What Makes a Nanobody Suit a tRNA Adenosine Deaminase

The surface covered by this binder combines an enzyme pocket, the loops around its mouth and an exposed helix near the target's C-terminal end. The target is the tRNA-specific adenosine deaminase from Planctomycetaceae, a member of an enzyme family that converts adenosine to inosine in tRNA. The binder is a nanobody, numbered sequentially along the chain shown. Every structure and every effect on binding described here is computed, not measured in a laboratory.

Target sequence: MIAHDNRHDAFMREAIGAAGHNPLQPFGSVIVDRRLESVVATGANRAYENPIWHGEIVALNTWASLESRPDAEHLSLFTTAEPCPMCQAAILWAGISEVVFGTSVETLAGLGWKQFNVKSEDICQLAPFAECQITGGVLEAECDELFQAAARHRDPNQPQ

Starting binder sequence: QVQLQESGGGLVQAGGSLRLSCAASGTLLSSDLMGWYRQAPGKERELVAGITSDGLAVYADSVKGRFTISRDNAKNTVYLQMNSLKPEDTAVYYCAVLDLSSLSRSGLKVYWGQGTQVTVSS

Predicted structure:
Amino acid sequence: MIAHDNRHDAFMREAIGAAGHNPLQPFGSVIVDRRLESVVATGANRAYENPIWHGEIVALNTWASLESRPDAEHLSLFTTAEPCPMCQAAILWAGISEVVFGTSVETLAGLGWKQFNVKSEDICQLAPFAECQITGGVLEAECDELFQAAARHRDPNQPQ
Amino acid sequence: QVQLQESGGGLVQAGGSLRLSCAASGTLLSSDLMGWYRQAPGKERELVAGITSDGLAVYADSVKGRFTISRDNAKNTVYLQMNSLKPEDTAVYYCAVLDLSSLSRSGLKVYWGQGTQVTVSS
């Protein structure tokens, strides 16, 4: 696949980079200003400190704390896995109307990850006051490998 | 309950080495991962390295190739060999035991040590 959307891939690689801060829970997120084509906030899962600090929540809190916070209408959130209902709702409340993810909830469930079995698109449809564009599967194989690798650490009896 | 005793922190010049150790008392499960987190001044706590009872290691990207984690199951002790230290490695290092019995997007059950200071001067 040669003619790929390099812009989405580049920002998903930033989210993958953020996930490297917690490879045991490799949920990494970045918030991108579409006008500047730049990352304005980054987040990695920190659930070891606060159980609701998913990568998306950490990125949103970072963005909200900026002195010259960019307006949400021009922002996209890139994240290594499809947001759970908590995170998708938080994204909608923040006014961010584009979400790009790698690994789907369905794939996470197939790998044994415990979380809601609800698509982020379904949560967006429950918000009649918000427009929310959801794009999945960006760098999906690379994102899937993050979650497969983390799952292998859970089972110490698996031979290598 | 699991109790953790850390040692080996201190002051070292950039390029130097330190070895941290942490002994766990109490009952550990075969599914428990032992490891190290660190927290620098003004920053959030982050994973450094972890190791399962059968020796499978995980490293944060920032320390790969410089740090090595190892585990002595007979002593319930984990070691972190830190080489090629940089001023950016300055932090309080916390020993941790993590219950990995199930995958979760949310909270892990974590037992924390009290932390040991590592300071890397330039």
């Amino acid at each position: 696949m040669i003619a790929h959307d390099n812009r989405h891939d580049a920002f998903m690689r930033e989210a993958i980079g953020a996930a490297g801060h917690n490879p045991l829970q490799p949920f990494g997120s970045v918030i991108v200003d579409r006008r500047l084509e730049s990352v304005v906030a980054t987040g990695a899962n920190r659930a070891y400190e606060n159980p609701i600090w998913h990568g998306e929540i950490v990125a949103l809190n970072t963005w909200a704390s900026l002195e010259s916070r960019p307006d949400a209408e021009h922002l996209s959130l890139f994240t290594t896995a499809e947001p759970c209902p908590m995170c998708q709702a938080a994204i909608l409340w923040a006014g961010i109307s584009e979400v790009v993810f790698g690994t789907s909830v369905e794939t996470l469930a197939g790998l044994g990850w415990k979380q809601f079995n609800v698509k982020s698109e379904d949560i967006c449809q429950l918000a009649p006051f918000a427009e929310c564009q959801i794009t999945g599967g960006v760098l999906e194989a690379e994102c899937d490998e993050l979650f497969q690798a983390a799952a292998r650490h859970r089972d110490p009896n698996q031979p290598q | 309950q699991v109790q953790l005793q850390e040692s080996g922190g201190g002051l070292v010049q950039a390029g130097g080495s330190l070895r941290l150790s942490c002994a766990a008392s109490g009952t550990l499960l075969s599914s428990d991962l032992m490891g190290w987190y660190r927290q620098a001044p003004g920053k959030e706590r982050e994973l450094v390295a972890g190791i399962t009872s059968d020796g499978l290691a995980v490293y944060a990207d920032s320390v790969k190739g410089r740090f090595t984690i190892s585990r002595d199951n007979a002593k319930n002790t984990v070691y972190l060999q830190m080489n090629s230290l940089k001023p950016e490695d300055t932090a309080v290092y916390y020993c941790a035991v993590l219950d990995l019995s199930s995958l979760s997007r949310s909270g892990l059950k974590v037992y924390w040590g009290q932390g040991t200071q590592v300071t890397v001067s330039s």

The target offers three kinds of chemistry. Its pocket contains Phe27, His54, Glu56 and Cys84, which the binder's Arg105 reaches from CDR3. Beside it, the binder's Ser106 meets target Gln25, Pro51 and His54. Target Pro23, Leu24 and His153 form a flatter patch facing CDR1 and CDR2, while target Lys114 lies near the binder's Ser102 and Leu103. At the framework edge, binder Glu44 pairs with target Arg46. The starting design is the first parent sequence.

1. Q: Leu33 in CDR1 packs against target Leu24. What does L33W do?
A: Predicted binding is sharply reduced, so the parent sequence stays. The model gives no dependable placement for Trp33, and its contacts cannot be compared with those of Leu33. The larger side chain may not fit beside Leu24.

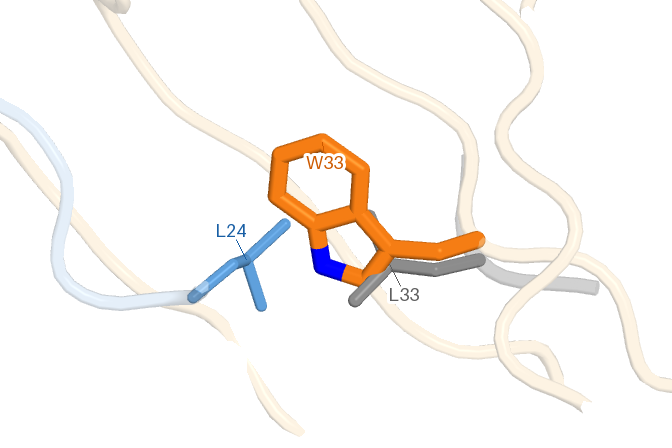
Close-up of L33W, with the old side chain in gray, the new one in orange and target Leu24 in blue. Only one of the repeated predictions is pictured each time, with dashes for its possible hydrogen bonds; the description keeps to bonds found in a majority of the models.

2. Q: How does L56H + L98Y + L103M, spanning CDR2 and CDR3, affect the interface?
A: The variant is expected to be a far weaker binder, and the parent sequence stays. Leu56 packs on target Arg152 and His153; Leu103 packs on Gly112, Trp113, Ala151 and Arg154; Leu98 has little contact. No reliable pose shows what replaces these contacts, and the three effects cannot be separated.

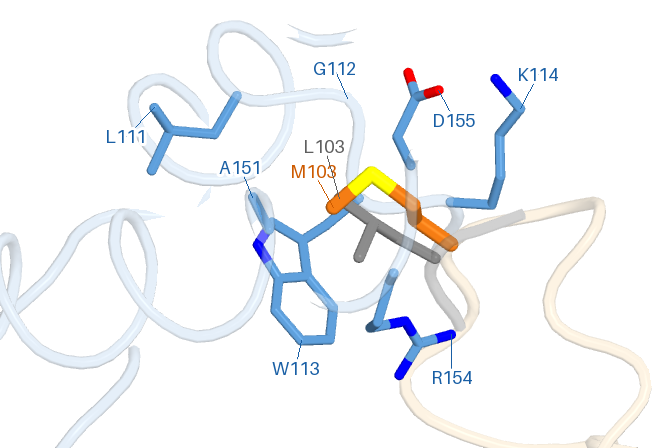
Close-up of L103M with target Leu111, Gly112, Trp113, Lys114, Ala151, Arg154 and Asp155.

3. Q: What if only CDR2 position 56 changes, by L56Q?
A: Predicted binding is essentially unchanged, and the substitution is not carried forward. Leu56 packs on target Arg152 and His153, whereas Gln56 only grazes Pro156. Elsewhere, Ser106 and Val110 gain packing on His54 and Tyr48, which may offset the lost contacts.

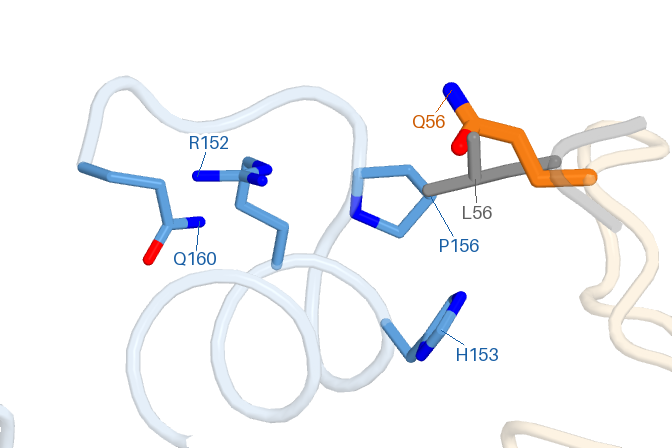
Close-up of L56Q with target Arg152, His153, Pro156 and Gln160.

4. Q: What follows from S31I + Y59P + S106T, in CDR1, CDR2 and CDR3?
A: This variant is predicted to weaken binding severely, leaving the parent sequence in place. Ser31 has no lasting contact and Tyr59 only a slight one, but Ser106 hydrogen-bonds to target Gln25, Pro51 and His54. The new pose is too uncertain to show whether Thr106 keeps those bonds or which substitution does the harm.

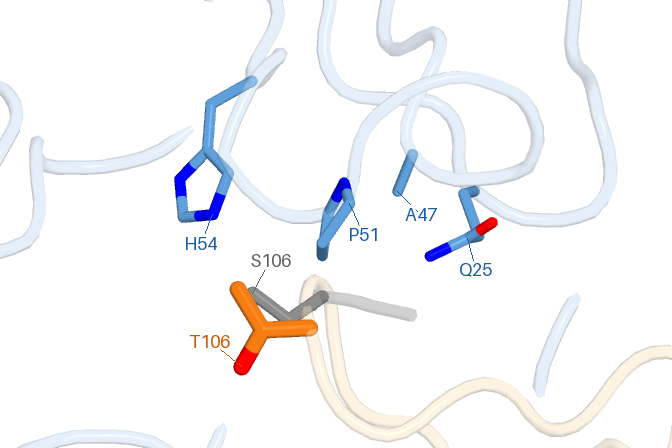
Close-up of S106T with target Gln25, Ala47, Pro51 and His54.

5. Q: Asp54 in CDR2 has no steady target contact. Is D54V neutral?
A: No, it is predicted to be highly damaging, and the parent sequence stays. The substitution trades a charged side chain for a greasy one, but without a trustworthy pose for Val54, the contacts do not explain the loss.

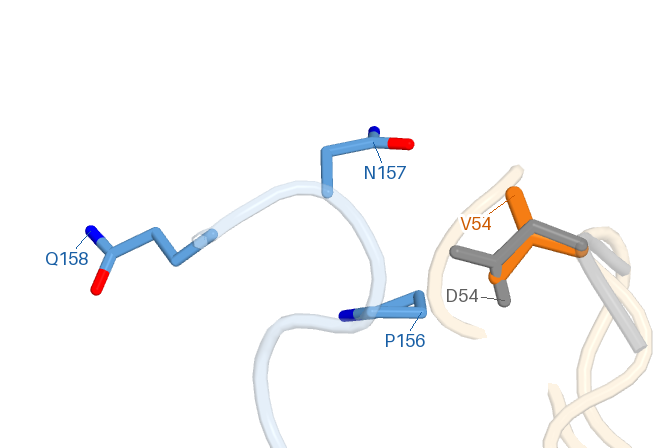
Close-up of D54V with target Pro156, Asn157 and Gln158.

6. Q: What does A57P + S102T + R105P do, with one change in CDR2 and two in CDR3?
A: The combination is predicted to be tolerated, with binding about the same, but it is not adopted. Pro57 keeps the backbone hydrogen bond to target His153, and Thr102 has less contact with Lys114 than Ser102. Pro105 still packs on Phe27 and His54 but loses Arg105's salt bridge with Glu56. New packing by Leu108 and Val110 on Tyr48 may compensate.

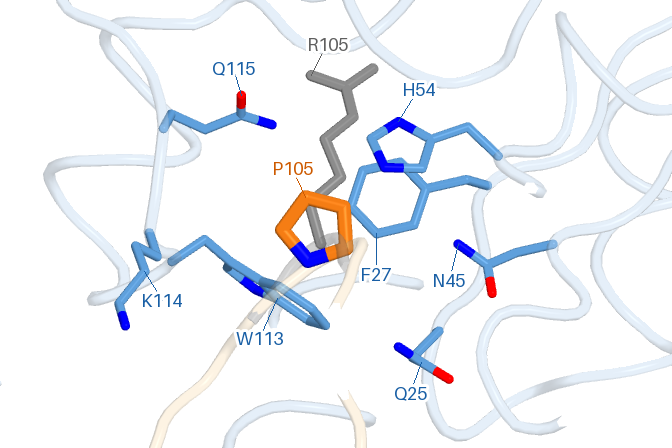
Close-up of R105P with target Gln25, Phe27, Asn45, His54, Trp113, Lys114 and Gln115.

7. Q: How does A57P fare when joined by L100W in CDR3?
A: Predicted binding is improved, and A57P + L100W enters the parent sequence. Pro57 again keeps the backbone bond to target His153. Leu100 packs on His153 alone, while Trp100 also covers Leu24 and Gln25, and Ser30 and Ser31 gain hydrogen bonds to Asp155. The broad aromatic ring probably helps, although the pair is not separated.

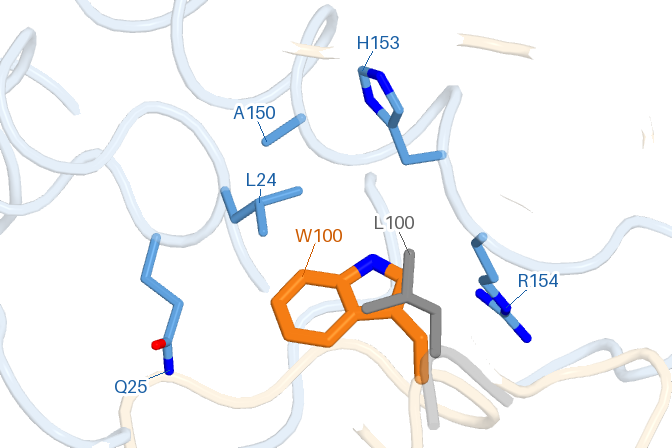
Close-up of L100W with target Leu24, Gln25, Ala150, His153 and Arg154.

8. Q: Against this new parent sequence, what does P57K + V58A + W100R do?
A: The variant is expected to be a much weaker binder and is set aside. Lys57 retains the backbone bond to target His153, but Ala58 loses Val58's packing on Pro23 and Leu24. Arg100 replaces Trp100's packing with hydrogen bonds to the backbone of Leu24 and Ala150, plus a backbone bond with Asp155. The shared loss of nonpolar contact is a likely cause.

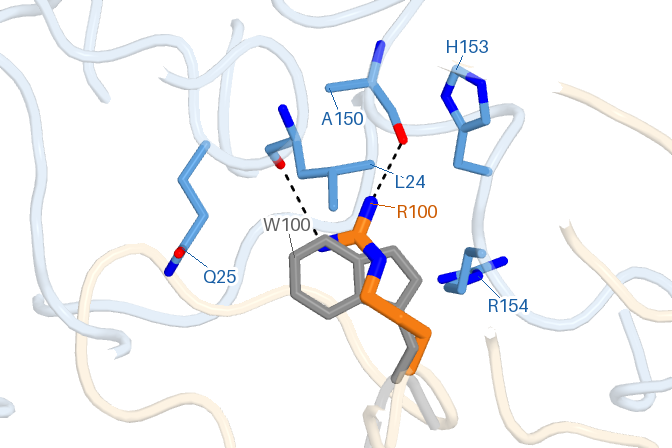
Close-up of W100R with target Leu24, Gln25, Ala150, His153 and Arg154.

9. Q: What is the effect of S31E + R105K, in CDR1 and CDR3?
A: Predicted binding is weaker, so neither substitution is kept. Ser31 touches target Asp155, whereas Glu31 places a second negative charge near it, a plausible source of repulsion. Lys105 keeps the salt bridge with Glu56 but loses Arg105's bonds to Glu82 and Gln115. The two effects remain entangled.

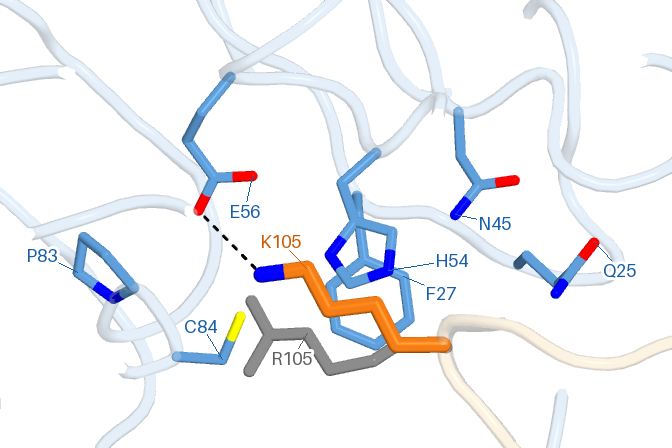
Close-up of R105K with target Gln25, Phe27, Asn45, His54, Glu56, Pro83 and Cys84.

10. Q: Can CDR2 accept L56I + P57I + V58F?
A: The trio is predicted to weaken binding, and the parent sequence remains. Ile56 keeps target His153 but loses Arg152, Ile57 loses the backbone bond to His153, and Phe58 keeps Val58's three packing partners. Contacts from Ser30 and Ser31 to Asp155 also vanish. Together these losses may outweigh the retained packing.

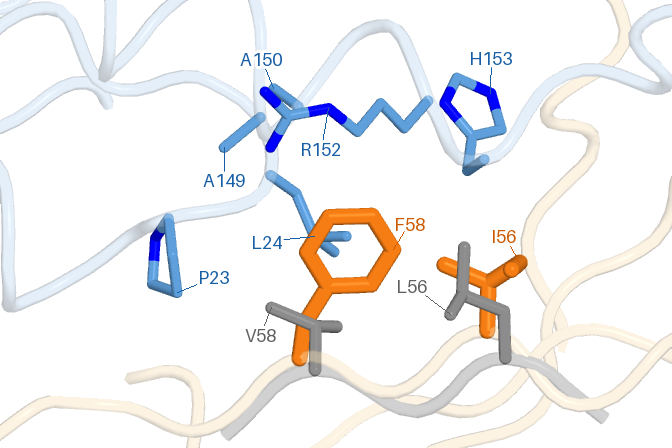
Close-up of V58F and L56I with target Pro23, Leu24, Ala149, Ala150, Arg152 and His153.

11. Q: What does L56R do on its own at the same CDR2 position?
A: It is predicted to be advantageous and joins the parent sequence. Leu56 packs on target Arg152 and His153; Arg56 still packs on His153 and adds a side-chain hydrogen bond to the backbone of Arg152. That polar contact probably helps, even with a positively charged residue nearby.

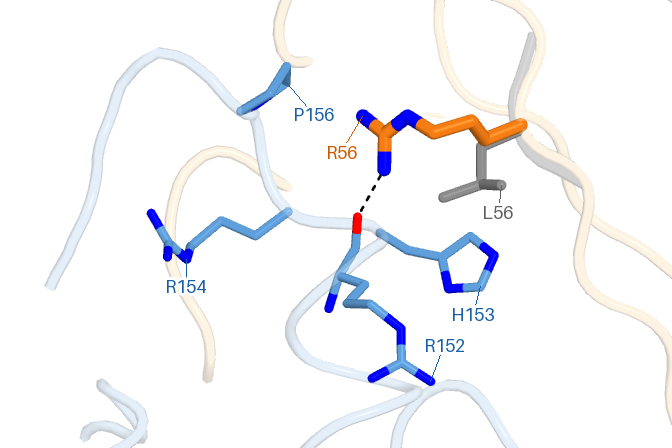
Close-up of L56R with target Arg152, His153, Arg154 and Pro156.

12. Q: How does the updated parent sequence respond to T52S + V58T in CDR2 and S104T in CDR3?
A: Predicted binding is reduced, and all three substitutions are dropped. Ser52 still packs on target His153, but Thr58 loses Val58's contact with Pro23, and Thr104 swaps a backbone bond to Gln25 for packing on Lys114. Trp100 also leaves Leu24 and Gln25. The contact losses fit the result without singling out one substitution.

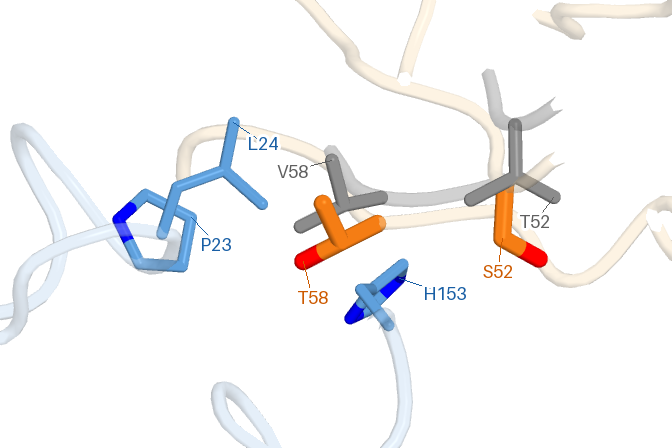
Close-up of V58T and T52S with target Pro23, Leu24 and His153.

13. Q: What does S106Y alone do in CDR3?
A: It is predicted to weaken binding drastically, so Ser106 stays. Ser106 bonds to target Gln25 and Pro51 and packs on His54; Tyr106 merely brushes Pro51. Trp100 and Arg56 lose packing too. The much larger side chain probably does not fit the small site.

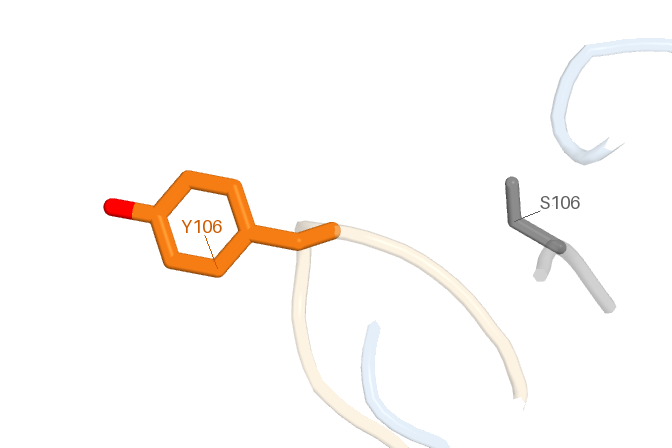
Close-up of S106Y, with the old binder laid onto the new pose and no target residue close enough to be drawn.

14. Q: Ser102 in CDR3 lies against target Lys114. What does S102D change?
A: Predicted binding is practically unchanged, and the parent sequence keeps Ser102. Asp102 retains the packing and adds a salt bridge with Lys114, as opposite charges allow. Trp100 meanwhile exchanges His153 for Arg154, a shift that may cancel the gain.

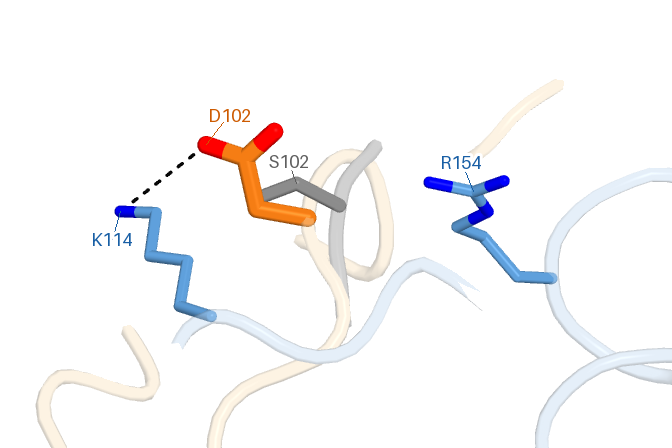
Close-up of S102D with target Lys114 and Arg154.

15. Q: What happens to CDR3 with S101Q + R105W + S106H?
A: The variant is expected to be a far weaker binder and is not retained. Trp105 keeps only packing on target Gln115, losing Arg105's salt bridge with Glu56 and its other pocket contacts. His106 loses all of Ser106's lasting contacts, while position 101 has little contact either way. Trp105 cannot replace the lost positive charge, but blame cannot be divided.

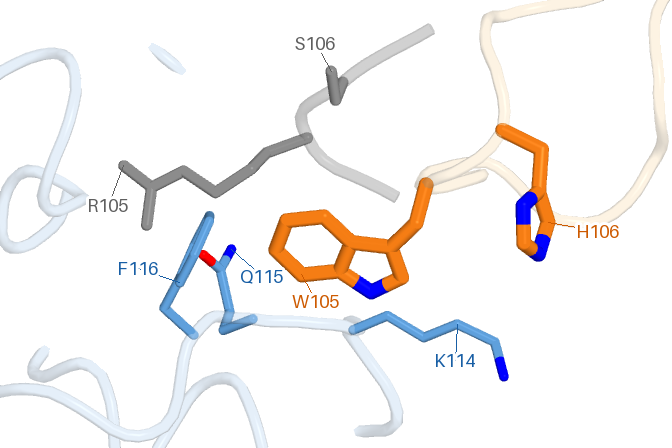
Close-up of R105W and S106H, with the old binder laid onto the new pose and target Lys114, Gln115 and Phe116 drawn.

16. Q: Are S31T in CDR1 and D54T in CDR2 acceptable together?
A: Predicted binding is weaker, and neither enters the parent sequence. Ser31 packs on target Asp155 and Asp54 lightly touches Pro156; Thr31 and Thr54 hold no steady contact. These small losses agree with the direction of the result, but do not show which substitution matters more.

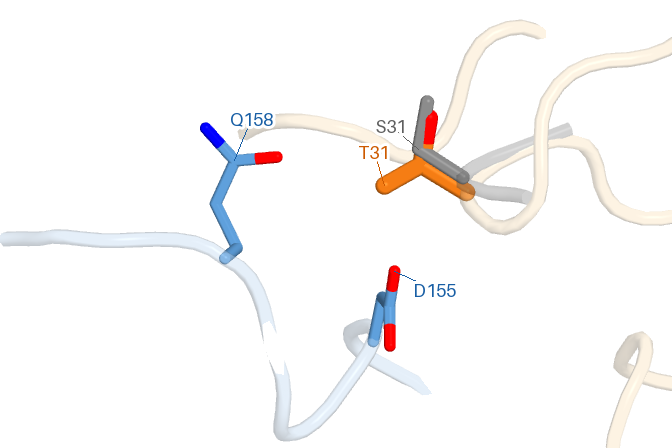
Close-up of S31T with target Asp155 and Gln158.

17. Q: What does S31G + S106R do, in CDR1 and CDR3?
A: The pair is predicted to be severely damaging, and the parent sequence stands. Gly31 loses the packing on target Asp155. Arg106 only skims Gln25, Ala47, Pro51 and His54, where Ser106 makes defined hydrogen bonds. Arginine's bulk is a likely problem, though Gly31 may contribute.

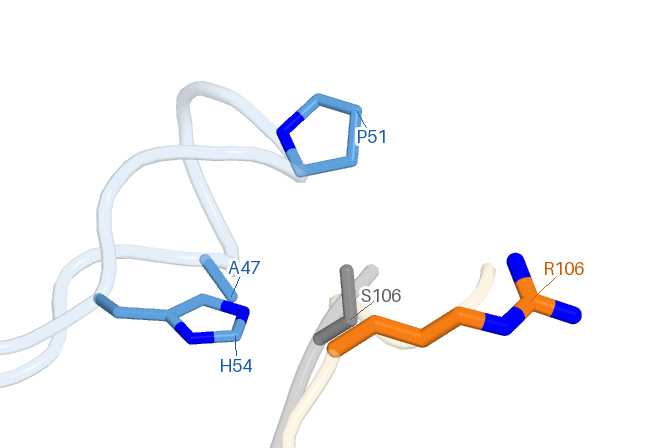
Close-up of S106R with target Ala47, Pro51 and His54.

18. Q: What is the result of T52D in CDR2 with S102E + L108I in CDR3?
A: Predicted binding is stronger, and all three substitutions are carried forward. Asp52 replaces Thr52's packing on target His153 with a hydrogen bond, and Glu102 forms a salt bridge with Lys114. Ile108 touches Gln25 more lightly than Leu108. The new polar contacts may help, but the trio is not separated.

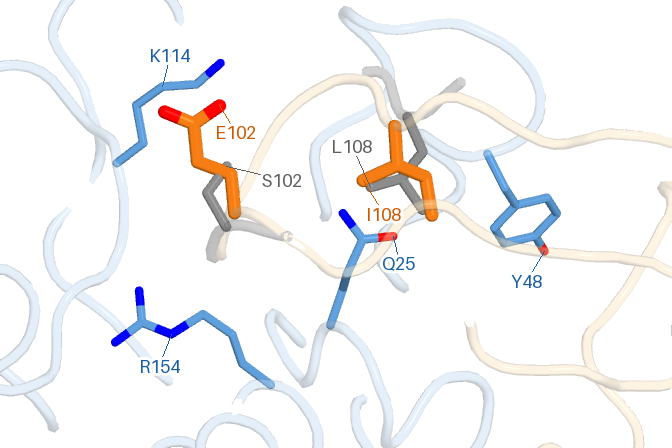
Close-up of L108I and S102E with target Gln25, Tyr48, Lys114 and Arg154.

This last variant is the overall best, and its predicted binding is far stronger than that of the starting design. It carries T52D + L56R + A57P + L100W + S102E + L108I.

Final binder sequence: QVQLQESGGGLVQAGGSLRLSCAASGTLLSSDLMGWYRQAPGKERELVAGIDSDGRPVYADSVKGRFTISRDNAKNTVYLQMNSLKPEDTAVYYCAVLDWSELSRSGIKVYWGQGTQVTVSS

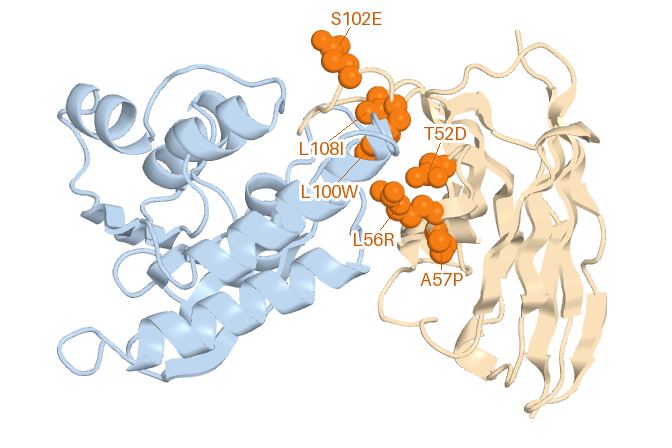
The whole final complex, with the target in pale blue, the binder in pale orange and the side chains that differ from the start as orange spheres.

What this target wants from a binder

For the patch around target Leu24 and His153, the predictions favor nonpolar packing edged with polar contacts. Leu33 is best kept, since Trp33 alone is predicted to be damaging. Trp100 suits the patch, though its gain arrives with Pro57. Val58 is the safer choice: Ala, Phe and Thr appear only in weakened combinations. At position 56, Arg is favored and Gln is neutral. Asp52 offers His153 a hydrogen bond, but its benefit is not isolated.

Near target Lys114, an acidic residue at position 102 is reasonable. Asp102 alone changes nothing, however, and Glu102 is tested only within the successful trio, so a salt bridge does not guarantee a gain.

At the pocket, Ser106 calls for a small side chain that can hydrogen-bond. Tyr106 alone is predicted to be severely damaging, and Thr, His and Arg occur in combinations that fare as badly. Arg105 makes the richest pocket contacts, including the salt bridge with target Glu56, yet a combination containing Pro105 is tolerated in the starting design. Keeping Arg is favored, not proven essential.

Two quieter positions also deserve caution. Asp54 should stay, because Val54 alone is predicted to be very damaging for reasons the contacts do not reveal. Ser31 is prudent to keep near target Asp155, where added negative charge is best avoided, although its replacements are never tested alone.